The nanobody covers a mostly helical face of PatD, a heterocyst frequency control protein from cyanobacteria. Exposed leucines and a phenylalanine form a hydrophobic strip there, bordered by glutamines and charged side chains.

Target sequence: MLSNDRQQRYRELREQLEELRHQGEGDSLEIATLKTGVDRAQQFLQSQVLPVSISGLNSAEESRTQSYHTELHKQLRLLATDVLFLGSARQASTRQQRQAQIRDRLTTLLRYCDILLEEDSRPAE

Starting nanobody: QVQLQESGGGLVQAGGSLRLSCAASGNTSGIIAMGWYRQAPGKEREFVAGINEEGSTYYADSVKGRFTISRDNAKNTVYLQMNSLKPEDTAVYYCAVLAYPPGSLTSLELYWGQGTQVTVSS

Folding the sequences together gives this model.
């Protein structure tokens, strides 16, 4: 019941990250579009995810949830630098390497969302 | 405010080496990457090399295999080892940091040093 609000916010973040993953693939990606999407995800995390109460979790669950929130925040900041460095690539092989780095980081971010969604959907029993 | 101090520039013959250093001081808590840009006369400032807080490194294609970026986290200092220098590498080299200002998650900004001249003679 109280976890439904958190669950919805994790799903929305996950959807934004999935869209970013799709935008970051292919030969005709737009750096400005990636930058806008990363900025949006950072704003959503700060305004809609991090402020949500985790009351009703025990001490260990609270600590672990905070650790994933901290890591989401860190990884999104690093993703912003990845997108900047992608914009400096002149050769196709360098661009492909940096696209792969972005994809790997987004895969990690999506995994954290999935873990948080699994934790939030556990029965209270 | 982040303050940046570069050192290590100079005059060197083609084929030679130089090592640049840049120390960051002041409010360094928002720094997530450090690096180097350069500007030759009459040209725009261009990316040379960067290193993020995880230690991942990034190089412009024109310097790959010749330049190496490294970081000493305890000193908030970034280094650029420049080998096999060419006359085309002649430029003012600027230390740069990428940082979020305090209280901002979406305003990633570049902060610049004063620059150090590197001149490669043939």
């Amino acid at each position: 019941m109280l976890s439904n609000d958190r669950q919805q916010r994790y799903r929305e973040l996950r959807e934004q990250l999935e869209e970013l993953r799709h935008q970051g693939e292919g030969d005709s990606l737009e750096i400005a579009t990636l930058k806008t999407g990363v900025d949006r995800a950072q704003q959503f995390l700060q305004s809609q995810v991090l402020p949500v109460s985790i009351s009703g979790l025990n001490s260990a669950e609270e600590s672990r949830t905070q650790s994933y929130h901290t890591e989401l925040h860190k990884q999104l900041r690093l993703l912003a630098t990845d997108v900047l460095f992608l914009g400096s690539a002149r050769q196709a092989s360098t661009r492909q390497q940096r696209q792969a780095q972005i994809r790997d980081r987004l895969t990690t971010l999506l995994r954290y969302c999935d873990i948080l969604l699994e934790e939030d959907s556990r029965p209270a029993e | 405010q982040v303050q940046l101090q570069e050192s290590g520039g100079g005059l060197v013959q083609a084929g030679g080496s130089l090592r640049l250093s840049c120390a960051a001081s002041g409010n360094t808590s928002g720094i997530i990457a450090m690096g180097w840009y350069r500007q030759a006369p009459g040209k725009e400032r261009e990316f040379v090399a960067g290193i993020n807080e995880e230690g991942s490194t990034y190089y412009a294609d024109s310097v790959k295999g010749r330049f190496t970026i490294s970081r000493d986290n305890a000193k908030n200092t970034v280094y650029l080892q420049m080998n096999s220098l060419k006359p085309e590498d002649t430029a003012v080299y600027y230390c740069a940091v990428l940082a979020y200002p305090p209280g901002s998650l979406t305003s990633l900004e570049l902060y610049w040093g004063q620059g150090t001249q590197v001149t490669v003679s043939s």

Numbering runs sequentially along each chain, not by an antibody scheme. At the start, CDR1 lies against target R77 and T81, CDR2 spans target L78 to F85, and CDR3 reaches from target L84 across to Q42 and Q46. Every structure and outcome here comes from prediction, with nothing measured in the lab. Each design is built on the best so far, which we call the template.

## Design 1: CDR2 glutamates

With E53L and E54G, the design ranks lower than the starting template. Binder E54 gives up a salt bridge to target R105 and a hydrogen bond to Q75, and both new residues only graze target L78. Stripping away the side chain at 54 is a plausible cause, though the edits are not separated.

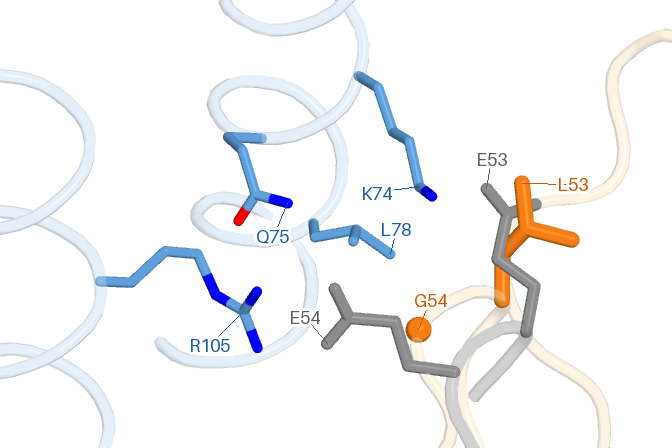
E53L and E54G near target Q75, L78 and R105, with old side chains gray, new ones orange and target residues blue. Dashes in these pictures mark polar contacts in a single prediction; the discussion ignores those that don't recur across predictions.

## Design 2: CDR3 leucines

L98F with L105G comes out ahead in the prediction. Binder F98 keeps target L84 and trades T81 for F85, while the backbone of binder G105 hydrogen-bonds to target Q46, where the leucine had only packed. A ring on the hydrophobic strip and a polar contact at its edge could both help. Both edits enter the template.

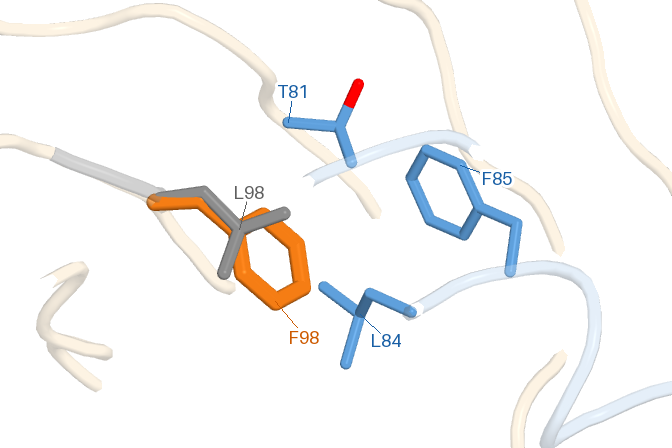
L98F beside target T81, L84 and F85.

## Design 3: Trimming CDR1 and CDR3

I32V and T106G leave the ranking about level. Valine still covers target R77 and T81 but falls short of L78, and glycine loosens the packing against target Q42 and Q43. These contacts seem dispensable here, but the template stays.

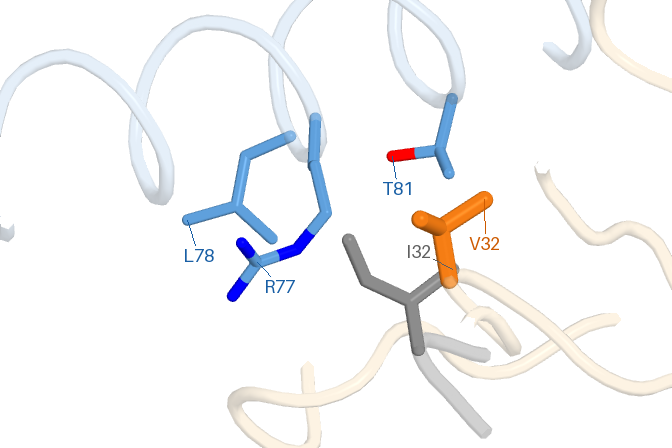
I32V beside target R77, L78 and T81.

## Design 4: Around target F85

Pairing Y58W in CDR2 with F98I in CDR3 ranks far lower. Tryptophan stays against target F85 and R98, with a hydrogen bond to Q101 replacing the one to D82. Isoleucine still meets target L84 and F85 and adds T81. Nearby hydrogen bonds are both lost and gained, so the contacts do not readily explain so large a drop.

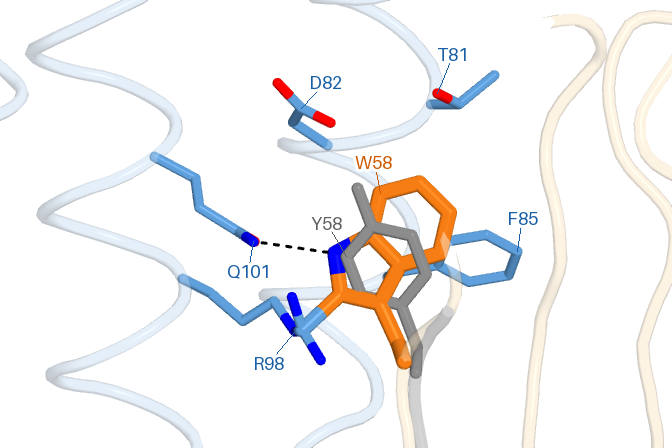
Y58W among target D82, F85, R98 and Q101.

## Design 5: CDR2 tyrosines

The design carrying Y58F and Y59Q roughly ties with the template and is set aside. Binder F58 keeps its ring against target F85 and R98 but has no hydroxyl for D82, and binder residue 59 loses its backbone hydrogen bond to target R98. The ring packing probably matters more than either bond.

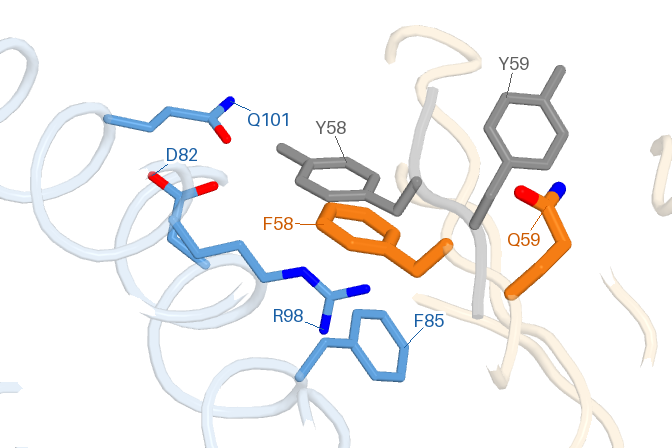
Y58F and Y59Q near target D82, F85 and R98.

## Design 6: Leucine in CDR2 and CDR3

E54L and F98L come out far behind in the prediction. Binder L54 lies against target K74 and L78 but cannot keep the salt bridge to R105. Binder residue 98, a leucine again, lets go of target F85, as does binder A33. The missing charge, the thinner cover on F85, or both could be responsible.

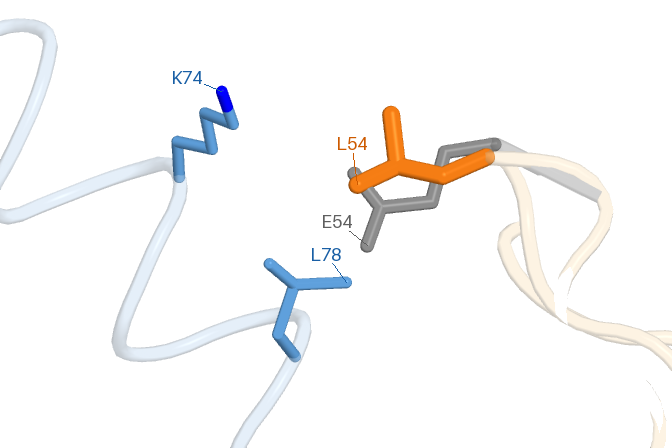
E54L near target K74 and L78, with the old binder laid onto the new pose.

## Design 7: Positions 52 and 105

With N52L in CDR2 and G105S in CDR3, the design ranks far lower. In the template, binder N52 rests on target L78 and the G105 backbone bonds to target Q46. The variant cannot be placed reliably, so its contacts offer no explanation.

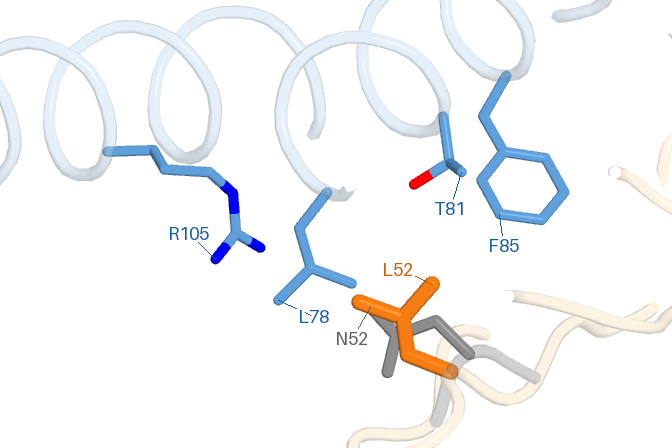
N52L with target L78, T81, F85 and R105.

## Design 8: Positions 30 and 58

G30T in CDR1, together with Y58W, ranks about even, leaving the template in place. Binder G30 only brushed target R77, and threonine finds no lasting partner. Tryptophan loses the bond to target D82 but lies against T81, F85 and R98. Since it is tolerated here, suspicion for design 4 shifts toward F98I, or that particular combination.

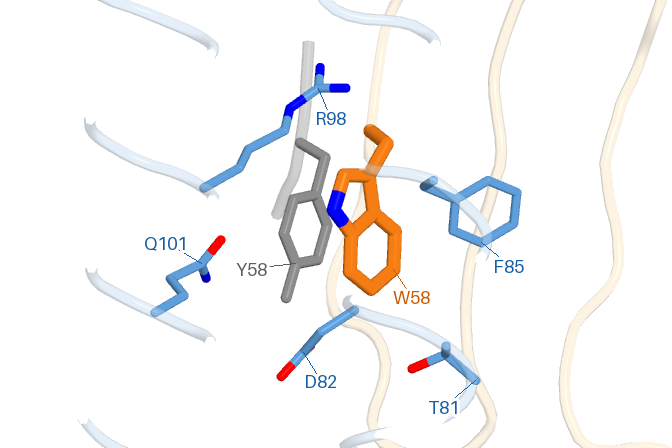
Y58W among target T81, D82, F85 and R98.

## Design 9: Small residues in CDR1 and CDR2

A33P and G50K put the design far behind in the prediction. In the template, binder A33 sits against target F85 and binder G50 just reaches it. The variant has no dependable pose. Proline may distort the backbone, or lysine may force bulk and charge into a tight hydrophobic spot.

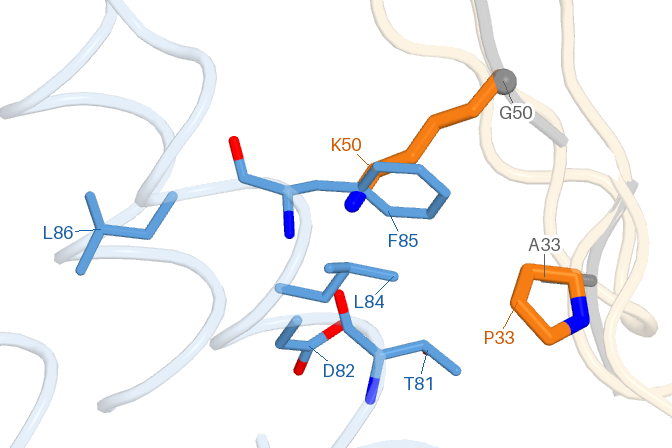
A33P and G50K near target T81 and F85, with the variant laid onto the template's pose.

## Design 10: Along CDR3

Y100F with L108N ranks higher. Binder L108 only skimmed target T81, whereas N108 hydrogen-bonds to target K35 and D39 through its backbone and to D39 and Q42 through its side chain. Binder F100 gives up the tyrosine's bond to target Q42 and its contact with R77, settling against Q42 and Q43. Binder F98 also shifts from target F85 toward A80 and T81. The new polar network is a likely reason for the gain, though neither edit is tested alone. The template takes both.

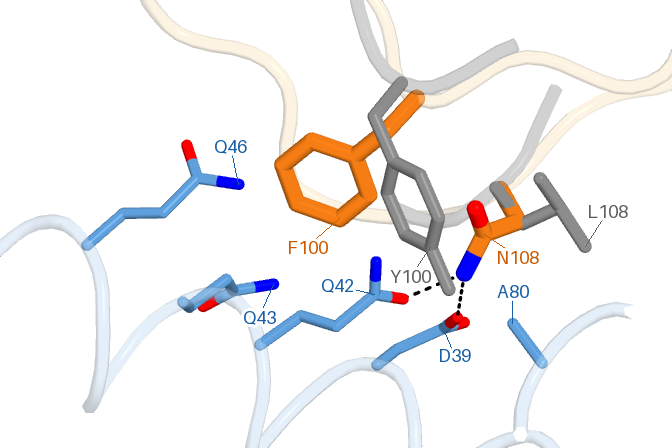
Y100F and L108N near target D39, Q42 and Q43, with the old binder laid onto the new pose.

## Design 11: Aliphatic residues in CDR3

F100L and T106V make little difference to the ranking and are not kept. Leucine loses the ring's packing on target Q42 and Q43, and binder residue 106 loses its backbone bond to target Q43. Binder N108 also drops its backbone bond to target D39, so this edge appears to tolerate some loosening.

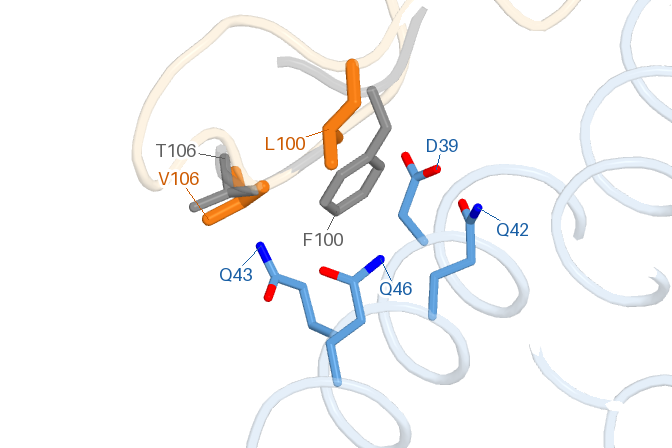
F100L and T106V near target D39, Q42, Q43 and Q46.

## Design 12: Positions 32 and 100

Combining I32V with F100L comes out behind in the prediction. Valine keeps target R77 and T81, but leucine only grazes Q42 and Q46. Binder N108 again loses its backbone bond to target D39, and binder E54 switches its salt bridge from target K74 to R105. Each edit was tolerated in another pairing, so small losses may be adding up.

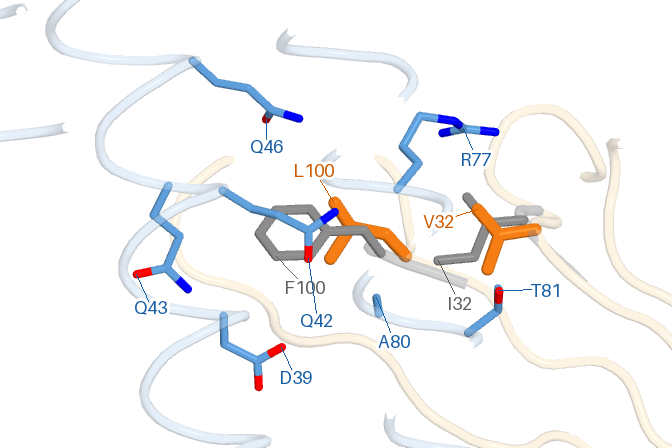
I32V and F100L with target Q42, Q43, R77 and T81.

## Design 13: Larger residues in CDR1 and CDR2

A33F with E53R ranks far lower. In the template, binder A33 fits against target T81 and F85, and binder E53 forms a salt bridge with target R77. No trustworthy pose emerges, so crowding by the phenylalanine and repulsion between the arginines remain guesses.

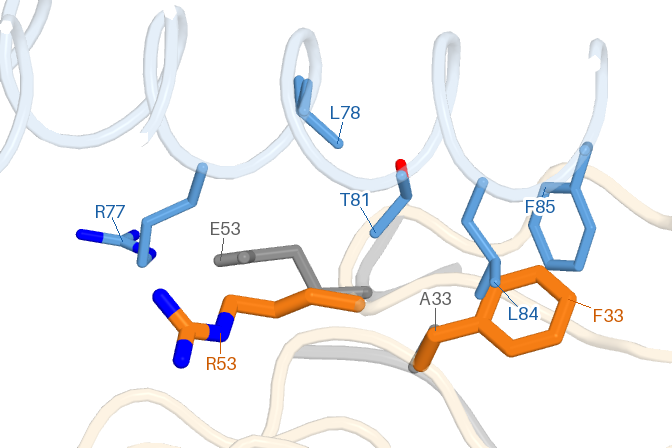
A33F and E53R near target R77, T81 and F85, with the variant laid onto the template's pose.

## Design 14: Positions 54 and 110

E54F in CDR2 and L110R in CDR3 fall far behind in the prediction. Phenylalanine preserves packing against target K74 and L78 but forfeits the salt bridge to K74. Arginine hardly reaches target L84, where leucine sat well. Each edit removes a chemically matched pairing, so either could contribute.

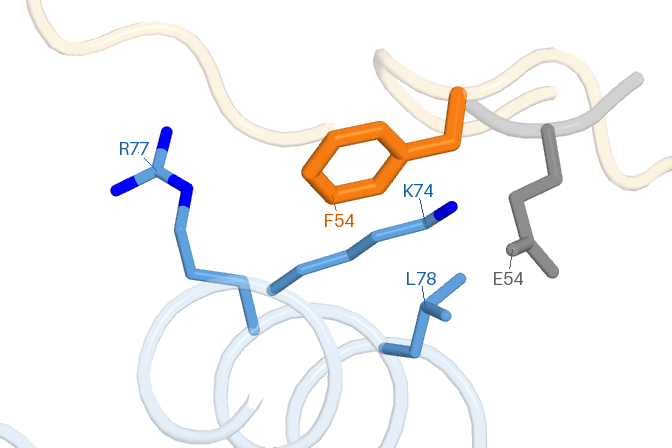
E54F beside target K74, R77 and L78.

## Design 15: Positions 34 and 53

With M34R in CDR1 and E53F in CDR2, the design comes out ahead in the prediction. Binder F53 gives up the salt bridge to target R77 and lies across K74, R77 and L78, presumably using the hydrocarbon stems of the basic side chains. Binder residue 34 has no stable target contact before or after, which points toward F53, although an indirect effect of R34 remains possible. Both join the template.

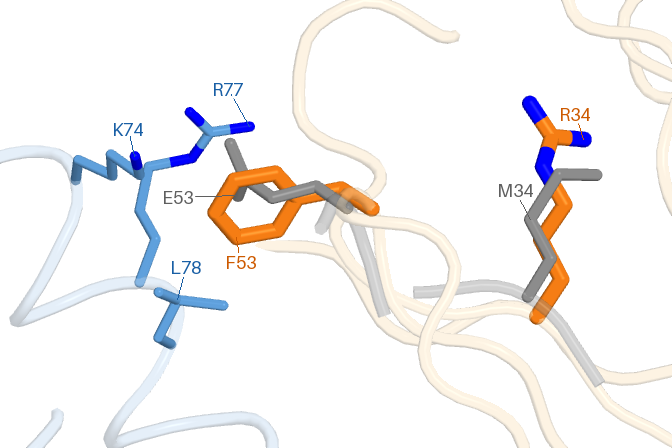
E53F and M34R, with target K74, R77 and L78.

## Design 16: Positions 52 and 98

N52H paired with F98T ranks far lower. In the template, binder N52 meets target T81 and binder F98 covers target A80 and L84. The variant's placement is too uncertain to read, but histidine may fit poorly, and threonine offers much less hydrophobic surface.

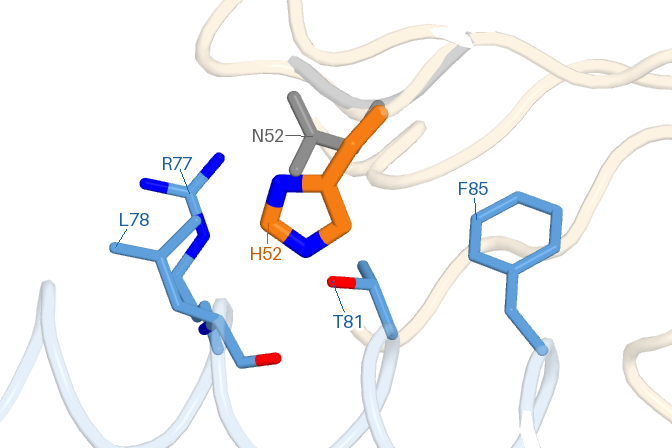
N52H near target L78, T81 and F85, with the variant laid onto the template's pose.

## Reading the interface

Design 15 is the best overall, carrying M34R, E53F, L98F, Y100F, L105G and L108N. It ranks far higher than the start, and its interface is predicted with confidence.

Final nanobody: QVQLQESGGGLVQAGGSLRLSCAASGNTSGIIARGWYRQAPGKEREFVAGINFEGSTYYADSVKGRFTISRDNAKNTVYLQMNSLKPEDTAVYYCAVFAFPPGSGTSNELYWGQGTQVTVSS

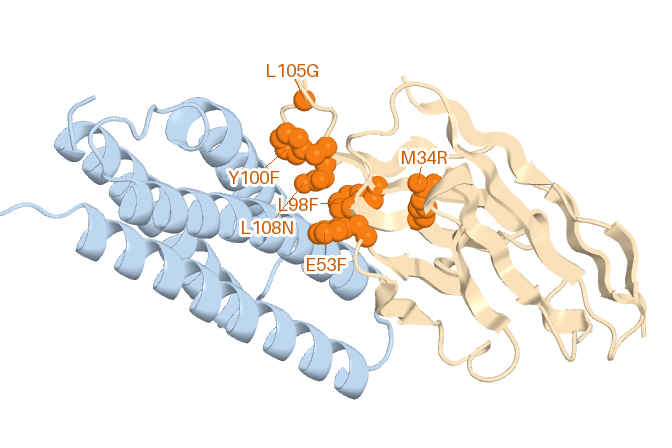
The whole final complex, with the target pale blue, the binder pale orange and side chains that differ from the start as orange spheres.

Because every edit came in a pair, preferences at single positions are inferences. Along the central helix, the predictions favor aromatic cover: binder F53 on target K74, R77 and L78, binder F98 on target A80 and L84, and binder F47 and residue 58 on target F85. Tyrosine, phenylalanine and tryptophan all appear acceptable at 58.

At the edges, they favor polar partners: binder E54 beside target K74 or R105, and binder N108 bonding to target K35, D39 and Q42. That CDR3 arrangement comes with glycine at 105 and phenylalanine at 100, the latter against target Q42 and Q43.

The predictions argue against removing the binder's acid at 54, replacing its ring at 98, or enlarging its compact residues at 33, 50 and 52. Putting a charge in place of binder L110, next to target L84, also looks best avoided.